Student: The target is an HTH arsR-type domain-containing protein from Bacillus: MKNAFYTNPKELERVAEVVRALAHPVRLQIVRQIIKNNSLNVSELQRYLAIPQPTVSQYLGKLKLHKVVACERKGLEVFYRVDDEKVKQTLKILIG
The starting binder is an antibody Fv, with heavy (HC) and light (LC) variable domains: VH: QVQLVQSGAEVKKPGASVKVSCKGSGYTFTKHLMHWVRQAPGQRLEWIGEITPRFGDTKYNQKFKGRVTLTVDISASTAYMELSSLRSEDTAVYYCARYNPTYDALDIWGQGTLVTVSS VL: DVVMTQSPLSLPVTPGEPASISCRSSQSLLTNGLYNDLNWYLQKPGQSPQLLIYGVSNRFSGVPDRFSGSGSGTDFTLKISRVEAEDVGVYYCMQDPPLPWTFGQGTKVEIK
Where do they meet?

Tutor: On target helices and neighbouring loops. Numbering runs sequentially along each chain, without an antibody scheme. The HC covers target Q46 to L49 and reaches R32 and K36, while LC CDR1 meets target I35, K36, N38, K88, K92 and G96. Every structure and outcome here is computed, with no lab measurement. Each mutant is compared with the baseline, the best design so far.

Student: Is a mutant with L to I at HC position 33 and N to W at LC position 32 predicted to bind less well than the baseline?

Tutor: Yes, far weaker binding is predicted. In the baseline, HC L33 rests against target R47 and Y48, while LC N32 hydrogen bonds to target K88 and the I35 backbone. Tryptophan may be too bulky to replace that small amide, but the mutant has no reliable pose, and neither mutation is isolated.

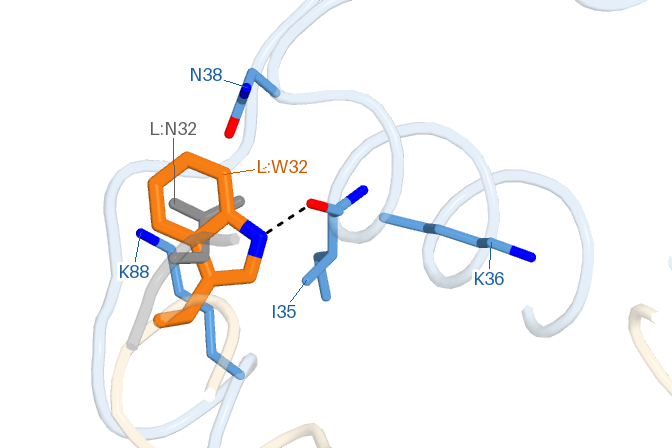
N to W at LC position 32, with the old side chain gray, the new one orange, and target I35, K36, N38 and K88 blue. Dashes in these pictures mark polar contacts in a single prediction; the description keeps to bonds found in a majority of the models.

Student: Would you expect T to V at HC position 30 to help engagement?

Tutor: No, predicted engagement seems unaffected, so the baseline stays. Either residue only grazes target A50. HC R54 gains a hydrogen bond to the A50 backbone, without evident benefit.

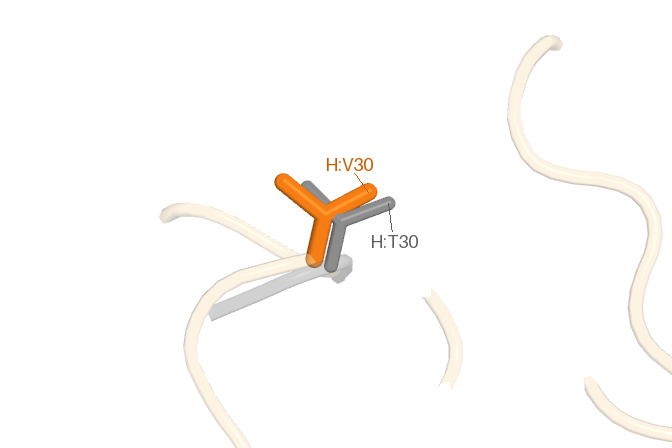
T to V at HC position 30, with no target residue near enough to draw.

Student: Keep, cut or indifferent: T to G at HC position 102 with N to G at LC position 32?

Tutor: Cut; predicted binding worsens greatly. HC T102 normally makes a backbone hydrogen bond to target R32. Glycine removes the LC N32 amide and may loosen both loops, though the mutant's placement is too uncertain to tell.

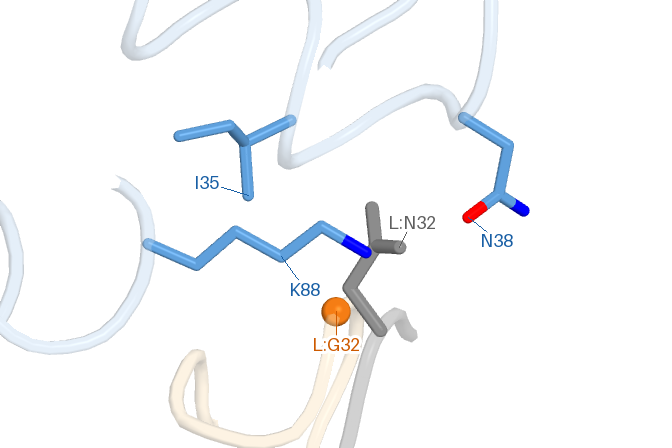
N to G at LC position 32, near target I35, N38 and K88.

Student: How does predicted affinity change with P to I at HC position 101 and D to N at LC position 37?

Tutor: It rises, and both mutations enter the baseline. HC P101 touches target L49; isoleucine also reaches Q33 and Y48 and makes a backbone hydrogen bond to R32. LC N37 gives up the aspartate's salt bridge to target K36 and has no steady contact here. Elsewhere, LC T31 bonds to the K36 backbone and HC R54 meets target P52. Broader hydrophobic packing plausibly helps, but the credit cannot be divided.

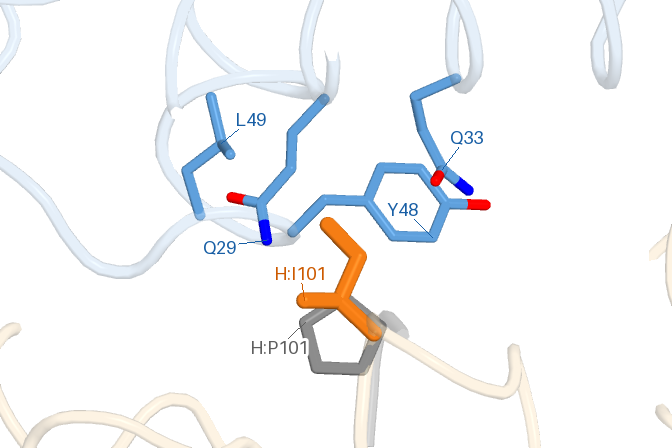
P to I at HC position 101, near target Q29, Q33, Y48 and L49.

Student: Is D to P at HC position 104 expected to weaken binding?

Tutor: No, comparable binding is expected, and aspartate stays. Proline still leans on target K36 but loses the salt bridge to it and a hydrogen bond to Q33. New contacts, including a bond from HC Y99 to Q33, may compensate.

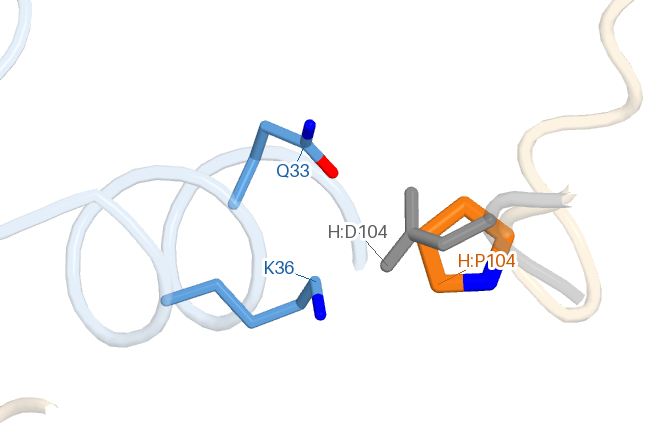
D to P at HC position 104, beside target Q33 and K36.

Student: Should L to I at HC position 33 with R to Y at HC position 54 help?

Tutor: No, modelled engagement is about the same, so neither is adopted. HC I33 adds target Y48 to its R47 contact, while HC Y54 largely loses arginine's packing against target P52. Isoleucine's apparent tolerance here suggests that tryptophan causes the drop in the earlier pairing.

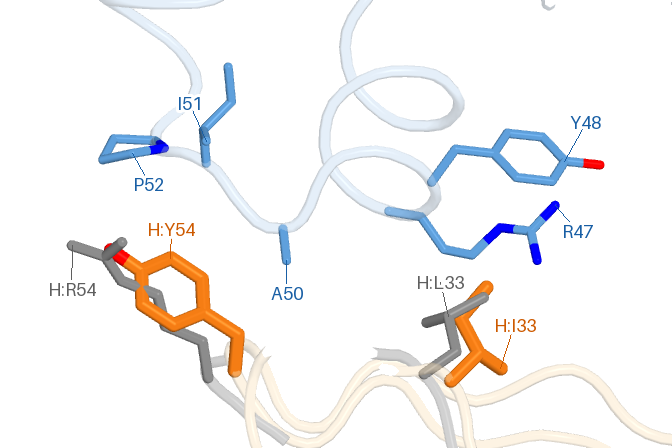
R to Y at HC position 54 and L to I at HC position 33, near target R47, Y48 and P52.

Student: Give me a call on E to A at HC position 50 with N to H at LC position 32.

Tutor: Cut; computed binding worsens sharply, with no dependable pose. Alanine cannot form HC E50's salt bridge to target R47, and histidine may not match LC N32's hydrogen bonding geometry. Either could be responsible.

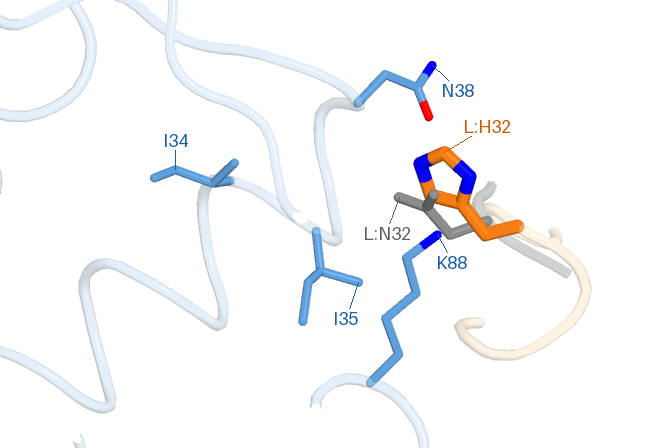
N to H at LC position 32, near target I34, I35, N38 and K88.

Student: Describe the change in predicted affinity from N to G at LC position 32 alone.

Tutor: It falls steeply, so this position matters by itself. The complex cannot be placed with confidence, but glycine has no side chain to bridge target K88 and the I35 backbone. Since the pairings with larger residues also fare badly, asparagine's particular shape and polarity probably count.

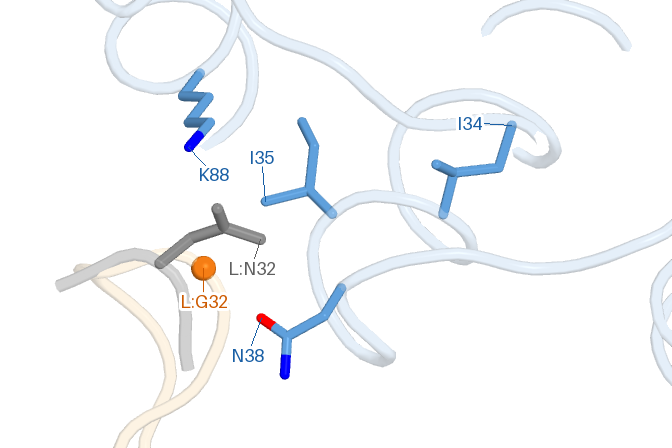
N to G at LC position 32, beside target I34, I35, N38 and K88.

Student: Is the mutant with I to W at HC position 101 and L to M at LC position 34 expected to bind less well?

Tutor: Yes, much weaker binding is expected. HC I101 fits against target Q33, Y48 and L49, and LC L34 lies along target K88 and K92. Tryptophan might overcrowd its site, but no trustworthy pose emerges, and methionine could share the blame.

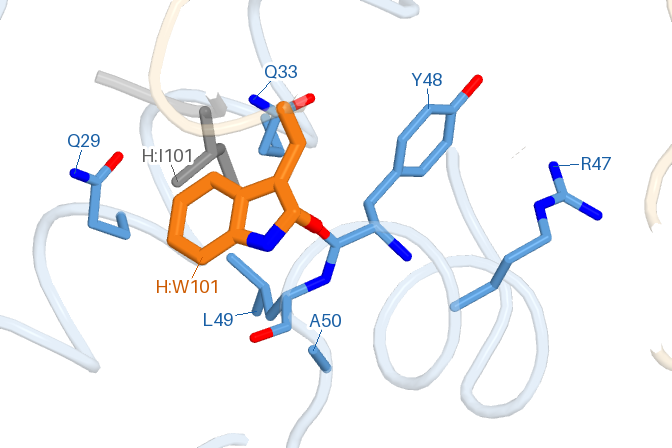
I to W at HC position 101, near target Q29, Q33, Y48 and L49.

Student: Would you expect Y to S at LC position 35 to help?

Tutor: No, it is expected to hinder engagement severely. The tyrosine spans target I35, K36, K92 and G96 and hydrogen bonds to the G96 backbone. The mutant's pose is uncertain, but serine is probably too short to fill that space or deliver its hydroxyl there.

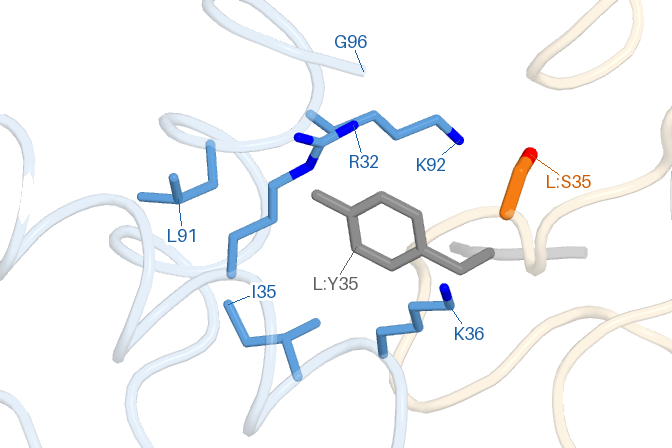
Y to S at LC position 35, near target I35, K36, K92 and G96.

Student: Keep, cut or indifferent: T to Q at HC position 52?

Tutor: Keep; predicted binding improves greatly, making this the baseline. Threonine only brushes target R47, whereas glutamine hydrogen bonds to its backbone and lies against both R47 and A50. HC D57 also gains a salt bridge to R47, and HC L33 meets target Y48. The longer polar side chain seems to close a gap.

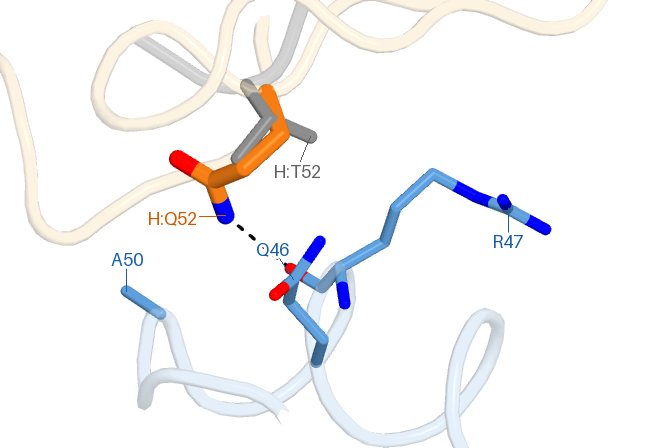
T to Q at HC position 52, beside target Q46, R47 and A50.

Student: What happens to predicted affinity with T to F at LC position 31 and N to P at LC position 37?

Tutor: It falls sharply, and the binder sits differently. In the current baseline, LC T31 and N37 both hydrogen bond to the target K36 backbone. In the mutant, LC F31 merely skims target V26 and T55, and LC P37 has no stable contact. Added bulk, a constrained backbone or both may disrupt the loop's hold on K36.

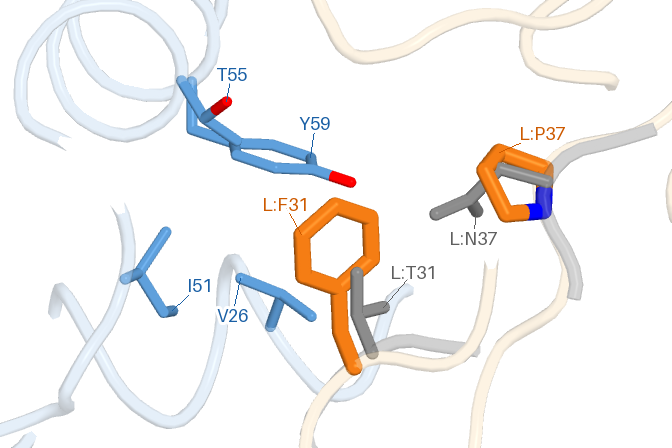
T to F at LC position 31 and N to P at LC position 37, with the old binder overlaid on the new pose near target V26, I51, T55 and Y59.

Student: Are F to Y at HC position 55 and L to Q at LC position 34 together predicted to weaken binding?

Tutor: Yes, weaker binding is predicted. HC Y55 retains target Q46 and A50 but trades packing against I51 and P52 for a hydrogen bond to the I51 backbone. LC Q34 retains target K88 but exchanges K92 for Q89. Elsewhere, too, hydrogen bonds appear while packing disappears. Nonpolar contact may be worth more here, though the mutations are not separated.

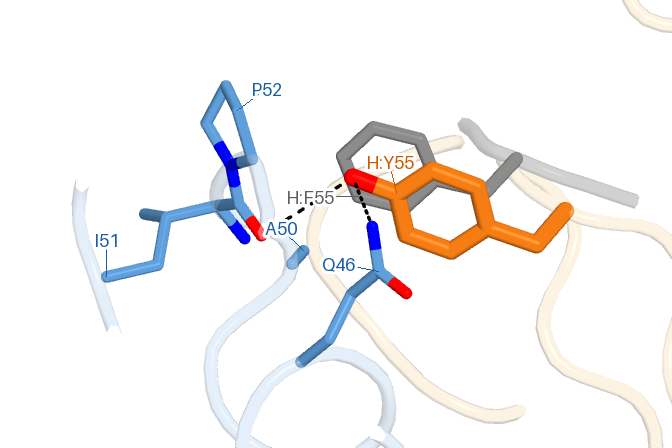
F to Y at HC position 55, near target Q46, A50, I51 and P52.

Student: On this baseline, would you expect D to P at HC position 104 to help?

Tutor: No, predicted engagement again seems unaffected, and aspartate stays. In the mutant, its salt bridge, now to target R32, disappears, as does that between HC D57 and target R47, while contact with K36 persists. The contacts don't explain why those losses cost so little.

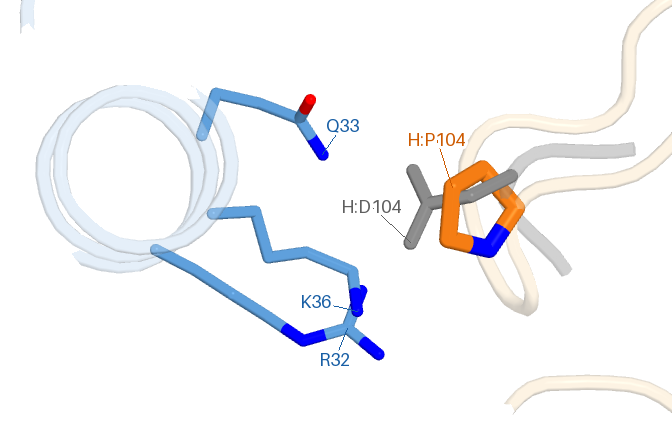
D to P at HC position 104, near target R32, Q33 and K36.

Student: What is your call on P to L at LC position 97?

Tutor: Indifferent; computed binding is flat, so proline stays. It touches target K36 and N37, whereas leucine touches only the latter. A new salt bridge from LC D96 to target K36 may offset that.

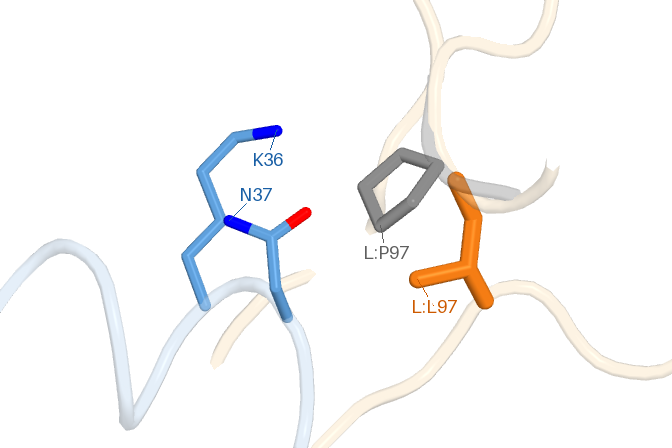
P to L at LC position 97, beside target K36 and N37.

Student: Describe the change in predicted affinity from E to D at HC position 50.

Tutor: It rises, and the mutation joins the baseline. Both acids form a salt bridge with target R47. With the shorter one, HC D57 gains a backbone hydrogen bond to R47, and HC K59's positive charge no longer sits close to the arginine's. Aspartate may hold R47 in a more favorable position.

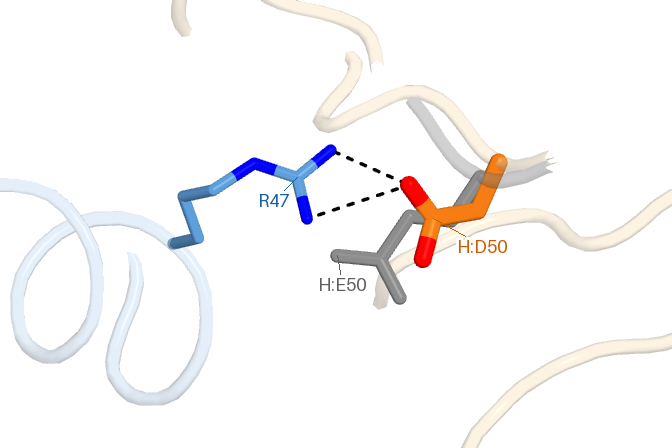
E to D at HC position 50, beside target R47.

Student: With Q to V at HC position 52 and I to V at HC position 101, is the mutant expected to bind less well than the baseline?

Tutor: Yes, far weaker binding is expected. HC V52 touches target R47 and A50 but lacks glutamine's hydrogen bond to the R47 backbone. HC V101 gives up target Q29, Q33 and Y48 for L49 and a backbone bond to R32. HC R54 also loses a bond to the target A50 backbone. Both valines may lack reach, but their separate costs are unknown.

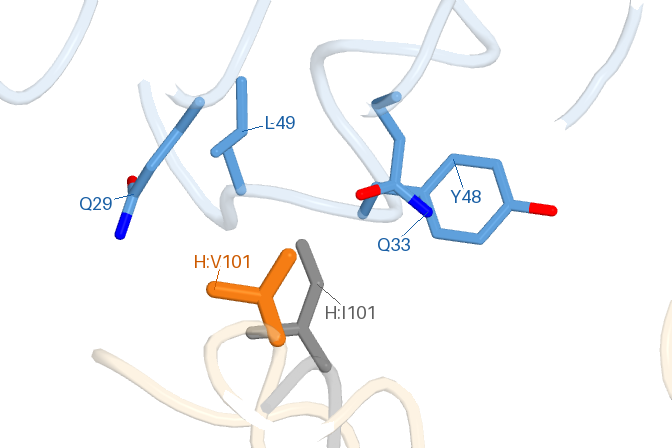
I to V at HC position 101, near target Q29, Q33, Y48 and L49.

Student: Which design ranks best overall?

Tutor: The one with E to D at HC position 50, T to Q at HC position 52, P to I at HC position 101 and D to N at LC position 37. Its interface is confidently modelled, and its predicted binding is far better than the start's: VH: QVQLVQSGAEVKKPGASVKVSCKGSGYTFTKHLMHWVRQAPGQRLEWIGDIQPRFGDTKYNQKFKGRVTLTVDISASTAYMELSSLRSEDTAVYYCARYNITYDALDIWGQGTLVTVSS VL: DVVMTQSPLSLPVTPGEPASISCRSSQSLLTNGLYNNLNWYLQKPGQSPQLLIYGVSNRFSGVPDRFSGSGSGTDFTLKISRVEAEDVGVYYCMQDPPLPWTFGQGTKVEIK

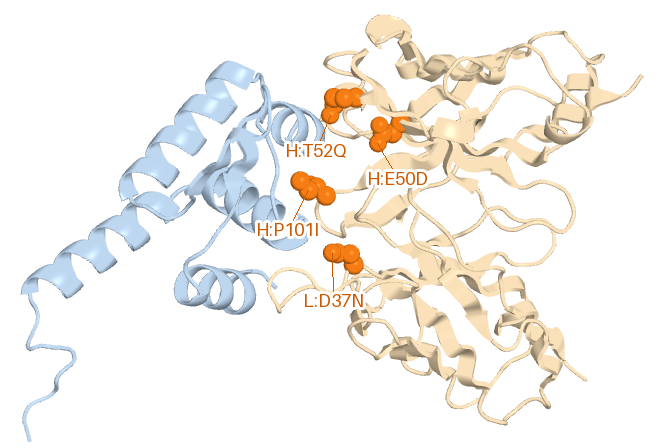
The whole final complex, with the target pale blue, the binder pale orange and side chains that differ from the start as orange spheres.

Student: So what does this target want from a binder?

Tutor: Around target R47, the predictions favor a short acid at HC 50 and an amide long enough to reach the backbone at HC 52, with HC D57 alongside. Against target Q29, Q33 and Y48, they favor a medium hydrophobic residue, isoleucine, at HC 101, although that evidence comes only from paired mutations.

On the LC, they favor asparagine at 32, linking target I35 and K88, and tyrosine at 35, reaching target G96. More tentatively, they favor small polar residues at LC 31 and 37 beside target K36, and nonpolar packing from LC L34 and HC F55.

HC 30, HC 104 and LC 97 tolerate the mutations tried, without gain. The predictions argue against replacing LC N32 or shrinking LC Y35 and, less certainly, against shortening HC Q52 or putting bulky rings at HC 101 or LC 31.